The site on this bacterial SDR family oxidoreductase posed a mixed chemical problem. It combined aromatic side chains, glycine-rich loops and charges of both signs, and a binder had to fit these surfaces while compensating any polar groups it withdrew from water.

Target sequence: MKVFIIGIAGGVGRRVAEQLAEQGDEPTGLVRRQEQVEAFTSQGIQTVRGDLVAMSVDDLAAAMRGCDAIVFSAGAGGTESDAATSQVDGDGPGKLAAAAKRAGVRRFLLVSVFPEAWRERRMDDSFEHYMVEKKKAETQLVLTDLDWLILRPSALTNEPGTGEVDLGLAKVHTEIPRDDVAATVIALLRAPALSRLILEVTGGTVAISVAIEALSDAAA

Starting 68-residue minibinder: SILSEMKWYASFYNDDDDDDDDDEEKEAKFDKALKAVEKSIKEKGEKGESEDEMREEAIKIIKSYYGV

Backbone model:
């Protein structure tokens, strides 16, 4: 399985790439700096140097041509401007969806967020802007005719993955290791019966393969 | 918990795939920020401060680690 990852150098995206490579699949994606290209190459992972914001839809389509699926797990991060968040987190998924259609790539997984978790806290204005942009990205993706999936993970940790989750249509927001989010992404890409669904995932006690099988059976 | 809230909030700053920090530095920053938050929550809790006060300081700590 050849997977084009936007955000391949990010916390979740990097783990998706590493786990795909370990399984004998072909991760690829965009990185902005030559040092990142070299770092991934040293791990046996080929990447394309590029900038999601600067590249045209045609350039993105060319970069993903021949891939079986797209994973979007990018963010501008809170240390950049709100405009950067709009361009990457908000508008990026719709732009990649247009490129996917152009390239004939139908499988598209967006890593999103729980939209209402702790919004009453009003932590800061940039965080609230980020949450609005993540919702905009979801709205744009669901309007396409792609075989899309939206995965909303709970609060991310760097603890080792357990291989066990609580995955479904609506979940209580707790915590989840980035390793387990990445493993869930990969398992979802391999489940063709799961399409055009918004799913929530948090830490739990059900093996990922069992959770995916249960959801696939219900969808059939 | 307030700590889980701060993990949620800090992920917004930590998932930038284009900053100058390498992967090790990004993960260390996230972990250090949250350890500092955990220590602050424990100390304020021992002094009987409110959850709102704990949350306000936790947000300041995270913003400080990320330069915002």
């Amino acid at each position: 399985m050849k997977v084009f990852i936007i955000g391949i150098a990010g916390g979740v995206g990097r783990r998706v790439a590493e786990q795909l490579a370990e399984q004998g699949d072909e991760p690829t994606g965009l990185v902005r700096r030559q040092e990142q290209v070299e770092a991934f190459t040293s791990q046996g992972i080929q990447t394309v140097r590029g900038d999601l914001v600067a590249m045209s839809v045609d350039d993105l389509a060319a970069a993903m041509r021949g891939c079986d699926a797209i994973v979007f797990s990018a963010g501008a991060g809170g240390t950049e401007s709100d405009a950067a968040t709009s361009q990457v987190d908000g508008d990026g998924p719709g732009k990649l969806a247009a490129a996917a259609k152009r390239a004939g790539v139908r499988r598209f997984l967006l890593v999103s967020v729980f939209p209402e978790a702790w919004r009453e806290r009003r932590m800061d204005d940039s965080f609230e802007h980020y949450m609005v942009e993540k919702k905009k990205a979801e709205t744009q993706l669901v309007l396409t005719d792609l075989d899309w999936l939206i995965l909303r993970p709970s609060a991310l940790t760097n603890e080792p993955g357990t291989g066990e989750v609580d995955l479904g249509l609506a979940k209580v927001h707790t915590e989840i290791p980035r390793d387990d989010v990445a493993a869930t992404v990969i398992a979802l890409l391999r489940a063709p019966a799961l399409s055009r669904l918004i799913l929530e995932v948090t830490g739990g006690t059900v093996a990922i393969s069992v959770a995916i099988e249960a959801l696939s059976d219900a969808a059939a | 918990s307030i700590l889980s809230e701060m993990k949620w909030y800090a992920s917004f700053y930590n998932d930038d795939d284009d900053d100058d920090d390498d992967d090790e530095e990004k993960e260390a920053k996230f972990d250090k920020a949250l350890k500092a938050v955990e220590k602050s929550i424990k100390e304020k809790g021992e002094k009987g401060e409110s959850e709102d006060e704990m949350r306000e300081e936790a947000i300041k700590i995270i913003k400080s680690y990320y330069g915002v």

All structures and binding effects described here, however plausible, were computed and not measured. Each step applied swaps to the running best, initially the starting design.

## Step 1: S4V/F30E

Binder S4, in helix 1, lay against target W118 and hydrogen-bonded to E175; binder F30, in helix 2, only grazed the target. The predicted verdict on S4V/F30E was stabilizing for binding, and it became the running best.

V4 rested against target W118 and T174, while E30 gained a hydrogen bond to target N158 and a salt bridge to R178. Either the nonpolar packing or the charge pairing could have helped.

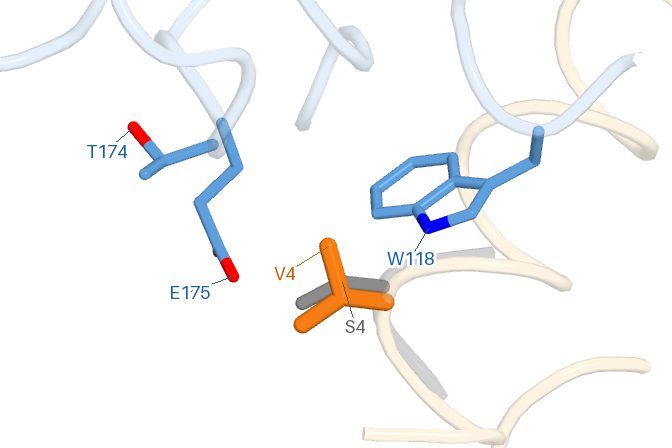
S4V beside target W118, T174 and E175, with the old side chain gray, the new one orange and target residues blue. Dashes in these pictures mark polar contacts in a single prediction; the text goes by what most predictions agree on, which may be fewer bonds.

## Step 2: D20Q/E30L/D31N

Binder loop residue D20 brushed target R33, while E30 and D31 both hydrogen-bonded to target N158. The predicted affinity of D20Q/E30L/D31N came out far behind the running best.

Q20 reached target A9 and F40, but L30 and N31 held no steady contact. Losing the links to target N158 and R178 probably outweighed the new packing.

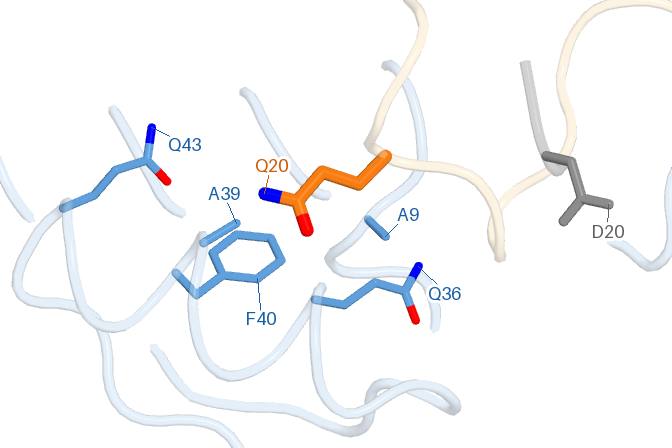
D20Q, with the old binder overlaid on the new pose, near target A9, Q36 and F40.

## Step 3: K7F/W8L

In helix 1, K7 paired with target E175, and W8 filled a target pocket including F114, W118, F127 and M131, hydrogen-bonding to the A117 backbone. By the model's reckoning, K7F/W8L was a weaker binder than the running best.

F7 touched target T157 and E175 without a salt bridge, and L8 kept only target A117, F127 and H173. Leucine probably underfilled the pocket, although the lost charge may also have mattered.

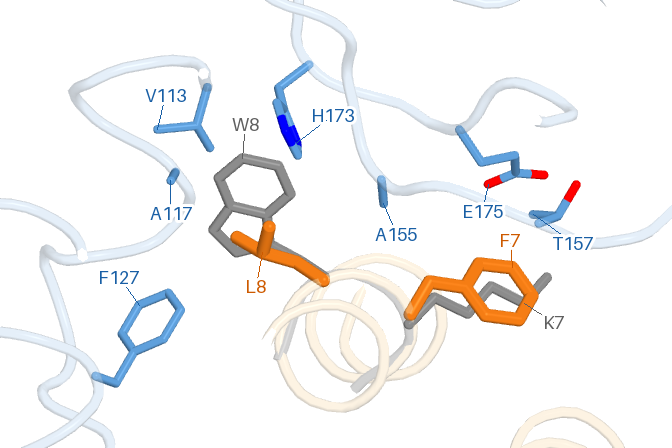
K7F/W8L among target A117, F127, H173 and E175.

## Step 4: D20M/D23K

Binder D20 skimmed target R33, and D23, in helix 2, formed a salt bridge with target R14. Applying D20M/D23K yielded predicted binding about equivalent to the running best, which was retained.

M20 lay against target R33. K23 faced the like charge of target R14 but paired with target E18, so gains and losses may have cancelled.

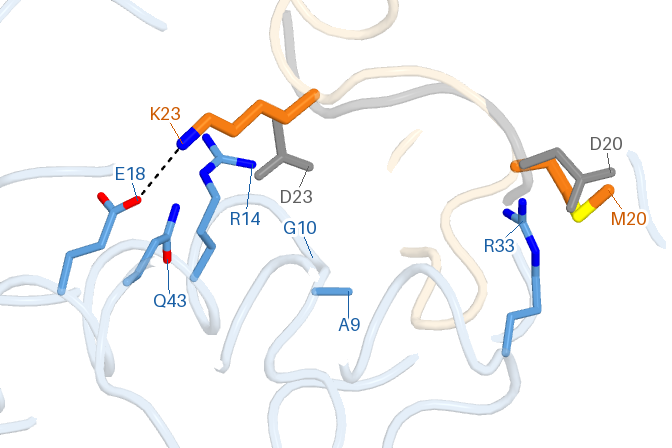
D20M/D23K near target R14, E18 and R33.

## Step 5: E5V/D15N/E30P

Binder E5, D15 and E30 formed salt bridges with target R121, K134 and R178, respectively. Compared with the running best, E5V/D15N/E30P was predicted to be far worse.

No reliable pose emerged, so contacts could not explain the result. Removing these charges and placing proline in a helix were both plausible causes.

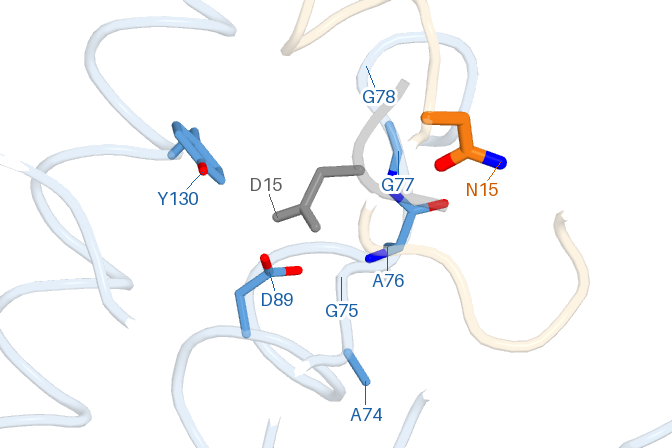
D15N near target G75, D89 and Y130.

## Step 6: D17Y/E30P

Binder loop residue D17 hydrogen-bonded to the target G7 backbone, and E30 engaged target N158 and R178. The prediction placed D17Y/E30P far below the running best.

Y17 met target R32, A74 and V88 and bonded to the L52 and G75 backbones. However, P30 made no lasting contact, and binder D16 left target A76 and G77. A shifted loop, a disturbed helix or the missing carboxylate could each have contributed.

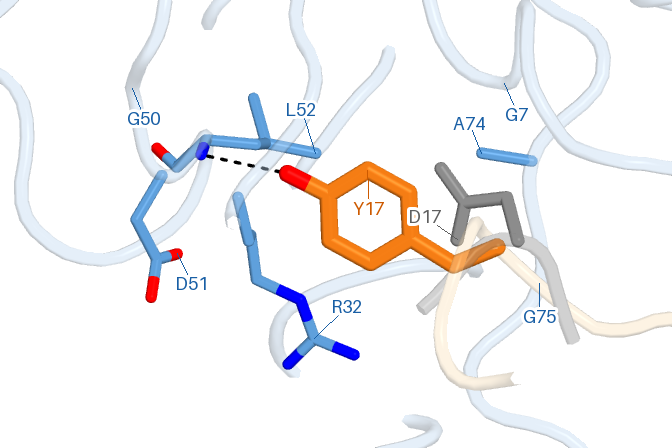
D17Y among target G7, R32, L52 and G75.

## Step 7: M6F/D16G/E30H

Binder M6 touched target M123, D16 lay on target A76 and G77, and E30 paired with target R178. The computed verdict on M6F/D16G/E30H was strongly destabilizing for binding.

F6 lacked a steady partner, G16 and H30 scarcely reached the target, and binder W8 lost its hydrogen bond. The damage appeared to be spread across the interface.

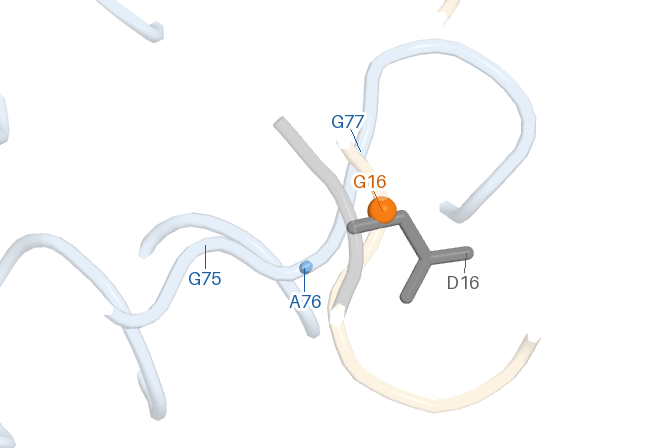
D16G beside target G75, A76 and G77.

## Step 8: W8Y/S11N

Binder W8 occupied the aromatic pocket, and S11 rested on target L156. The predicted affinity of W8Y/S11N came out ahead, making it the running best.

Y8 preserved most of the pocket packing and hydrogen-bonded to the backbone of target F114 in place of A117. N11 added a bond to the target L156 backbone. Both side chains seemed suited to these backbone partners, though their contributions were not separated.

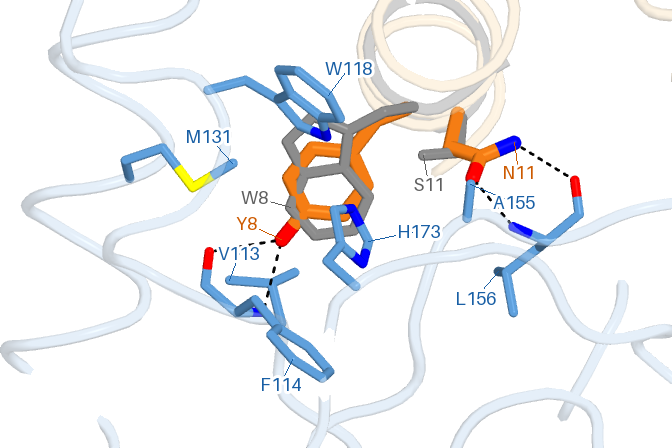
W8Y/S11N among target F114, W118, M131 and L156.

## Step 9: D20T/E30R

Binder D20 hardly reached target R33, whereas E30 held target N158 and R178. By the model's reckoning, D20T/E30R bound more weakly than the running best.

T20 touched target A9, and R30 bonded to the target L156 backbone. That bond probably could not repay the loss of a salt bridge and the arrival of positive charge near target R178.

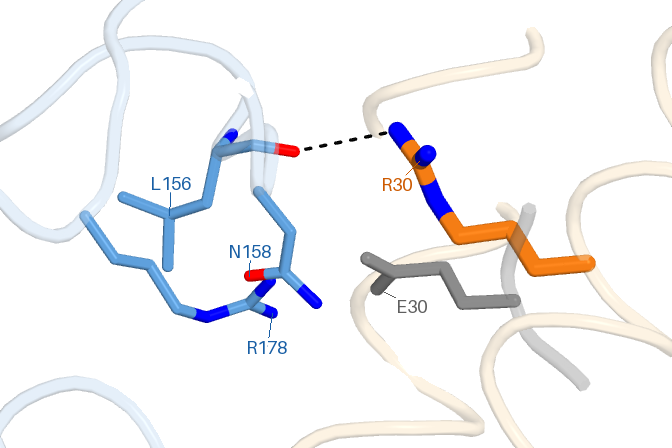
E30R near target L156, N158 and R178.

## Step 10: F12M/Y13L

Binder F12 lay against target G78, S126, F127 and Y130, while Y13 touched target G78 and hydrogen-bonded to D124. F12M/Y13L yielded a binder predicted to roughly match the running best, and was not carried forward.

M12 retained target F127 and Y130, and L13 took over the backbone hydrogen bond from F12 to target G78. Sizeable nonpolar side chains apparently could stand in for these rings.

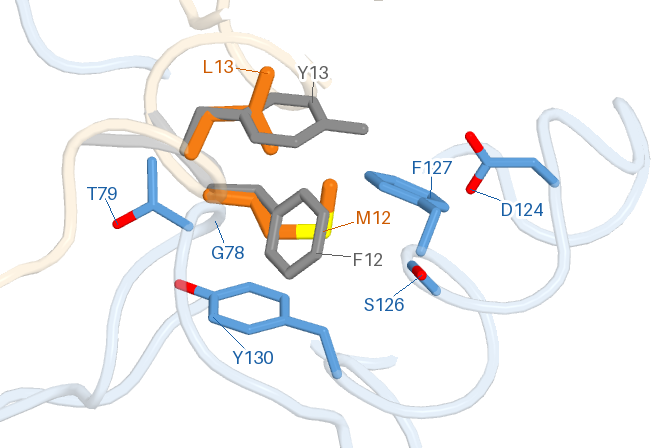
F12M/Y13L beside target G78, D124, F127 and Y130.

## Step 11: D21L/D23A/E27D

Binder D21 had no stable contact, D23 paired with target R14, and E27 paired with target R14 and R15. Against the running best, D21L/D23A/E27D was predicted to be better, and replaced it.

L21 remained unengaged, and A23 still touched target R14. D27 kept both salt bridges and added a hydrogen bond from its backbone to target N158. The shorter acid may have seated helix 2 more closely, but no swap was tested alone.

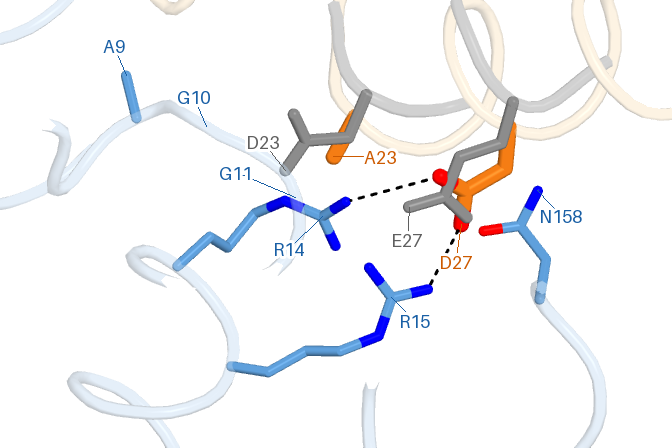
D23A/E27D near target R14, R15 and N158.

## Step 12: E30D/Y66S

Binder E30 linked target N158 and R178, and Y66, in helix 3, grazed target T79. The calculation placed E30D/Y66S below the running best.

D30 kept both links and S66 stayed marginal, so their contacts did not explain the decline. Binder D15 and D27 lost backbone hydrogen bonds to the target, suggesting a shift in seating.

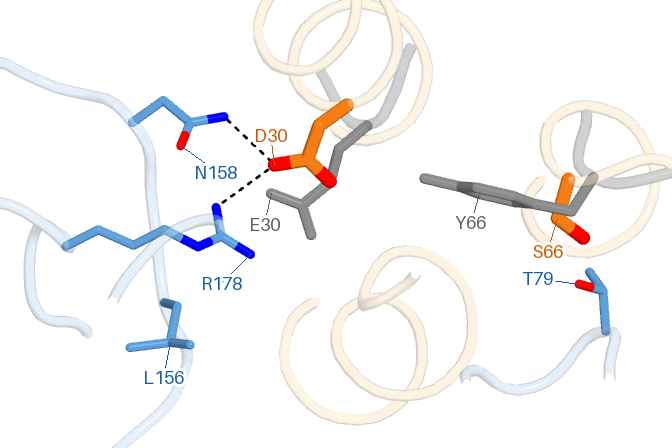
E30D/Y66S with target T79, N158 and R178.

## Step 13: N11G/N14A

Binder N11 bonded to the target L156 backbone, and N14 brushed target R178. The predicted verdict on N11G/N14A was about neutral, leaving the running best unchanged.

Both new residues only skimmed target R178, while binder D15 switched its salt bridge from target K134 to R178. The N11 bond appeared either dispensable or compensated.

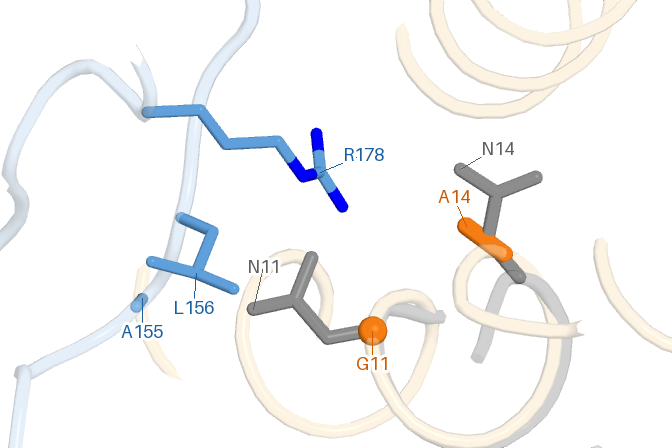
N11G/N14A near target A155, L156 and R178.

## Step 14: E5D/K7R/Y9A

Binder E5 and K7 paired with target R121 and E175, respectively, and Y9 contacted target M123, D124 and F127. The predicted affinity of E5D/K7R/Y9A came out about even, and the running best stood.

D5 lost its bridge and approached acidic target E120, and A9 touched only target W118. R7 kept its bridge, packed more widely and bonded to the target L156 backbone, perhaps offsetting those losses.

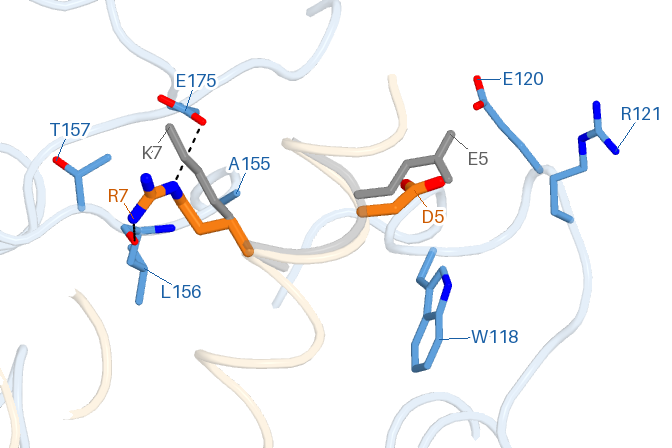
E5D/K7R among target E120, R121, L156 and E175.

## Step 15: Y8F/E30D

Binder Y8 bonded to the target F114 backbone, and E30 to target N158 and R178. By the model's reckoning, Y8F/E30D was a weaker binder than the running best.

F8 stayed in the pocket without the hydrogen bond, and D30 scarcely reached its partners. Because E30D also appeared in step 12, the loss could not be assigned to the missing hydroxyl.

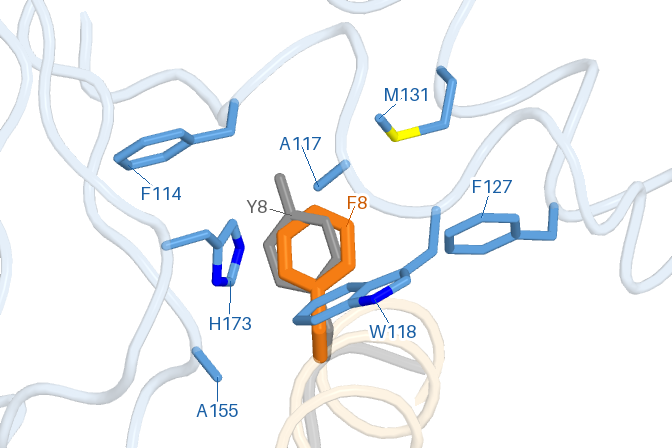
Y8F among target F114, W118, F127 and M131.

## Step 16: F12T/D27T/E30N

Binder F12 sat between target G78 and the rings of F127 and Y130, while D27 and E30 together engaged target R14, R15, N158 and R178. F12T/D27T/E30N yielded a far looser predicted binder than the running best.

T12 retained only the two rings, T27 grazed target N158, and N30 had no steady contact. Neutralizing both acids probably cost much, although the smaller residue 12 may have contributed.

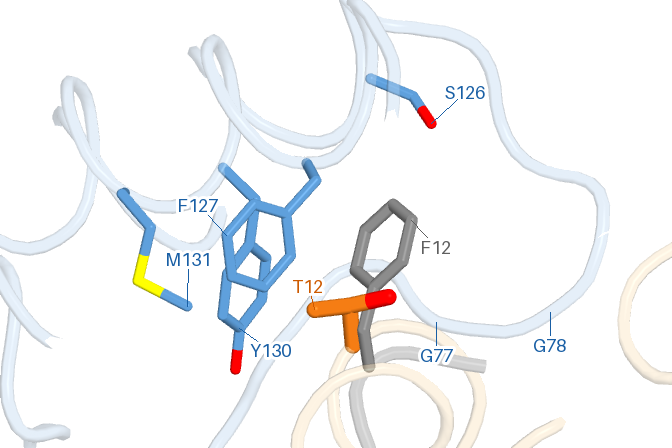
F12T near target G78, S126, F127 and Y130.

## The resulting design

The overall best came from step 11 and carried S4V/W8Y/S11N/D21L/D23A/E27D/F30E. It was predicted to bind far better than the start, with a confidently modelled interface.

Final sequence: SILVEMKYYANFYNDDDDDDLDAEEKDAKEDKALKAVEKSIKEKGEKGESEDEMREEAIKIIKSYYGV

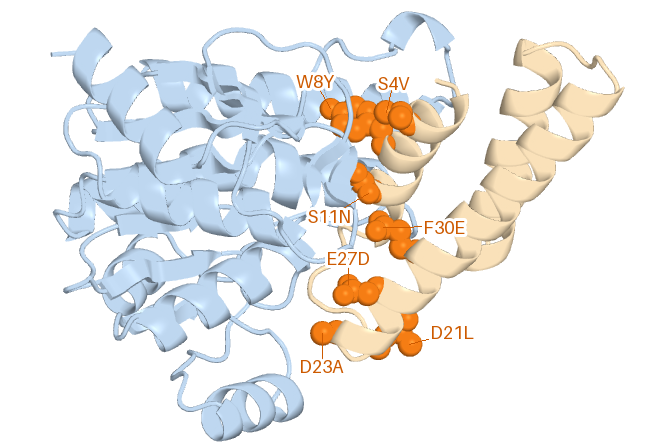
The final complex, with the target pale blue, the binder pale orange and side chains changed from the start as orange spheres.

Since swaps always came in groups, preferences at single positions remained inferences. On binder helix 1, the predictions favored a hydrogen-bonding aromatic residue at position 8, tyrosine in the best design, and a sizeable nonpolar residue at 12 against target F127 and Y130. Binder positions 5, 7, 9, 11, 13 and 14 tolerated some combined changes.

On helix 2, the predictions favored an acid at 27 for target R14 and R15, and glutamate at 30 for target N158 and R178; binder position 23 needed no charge. Every variant replacing E30 fared worse, even with aspartate. The changes to avoid were therefore shortening, neutralizing or reversing that acid and, less certainly, shrinking binder residue 8 to leucine or disturbing binder loop residues 15 to 17.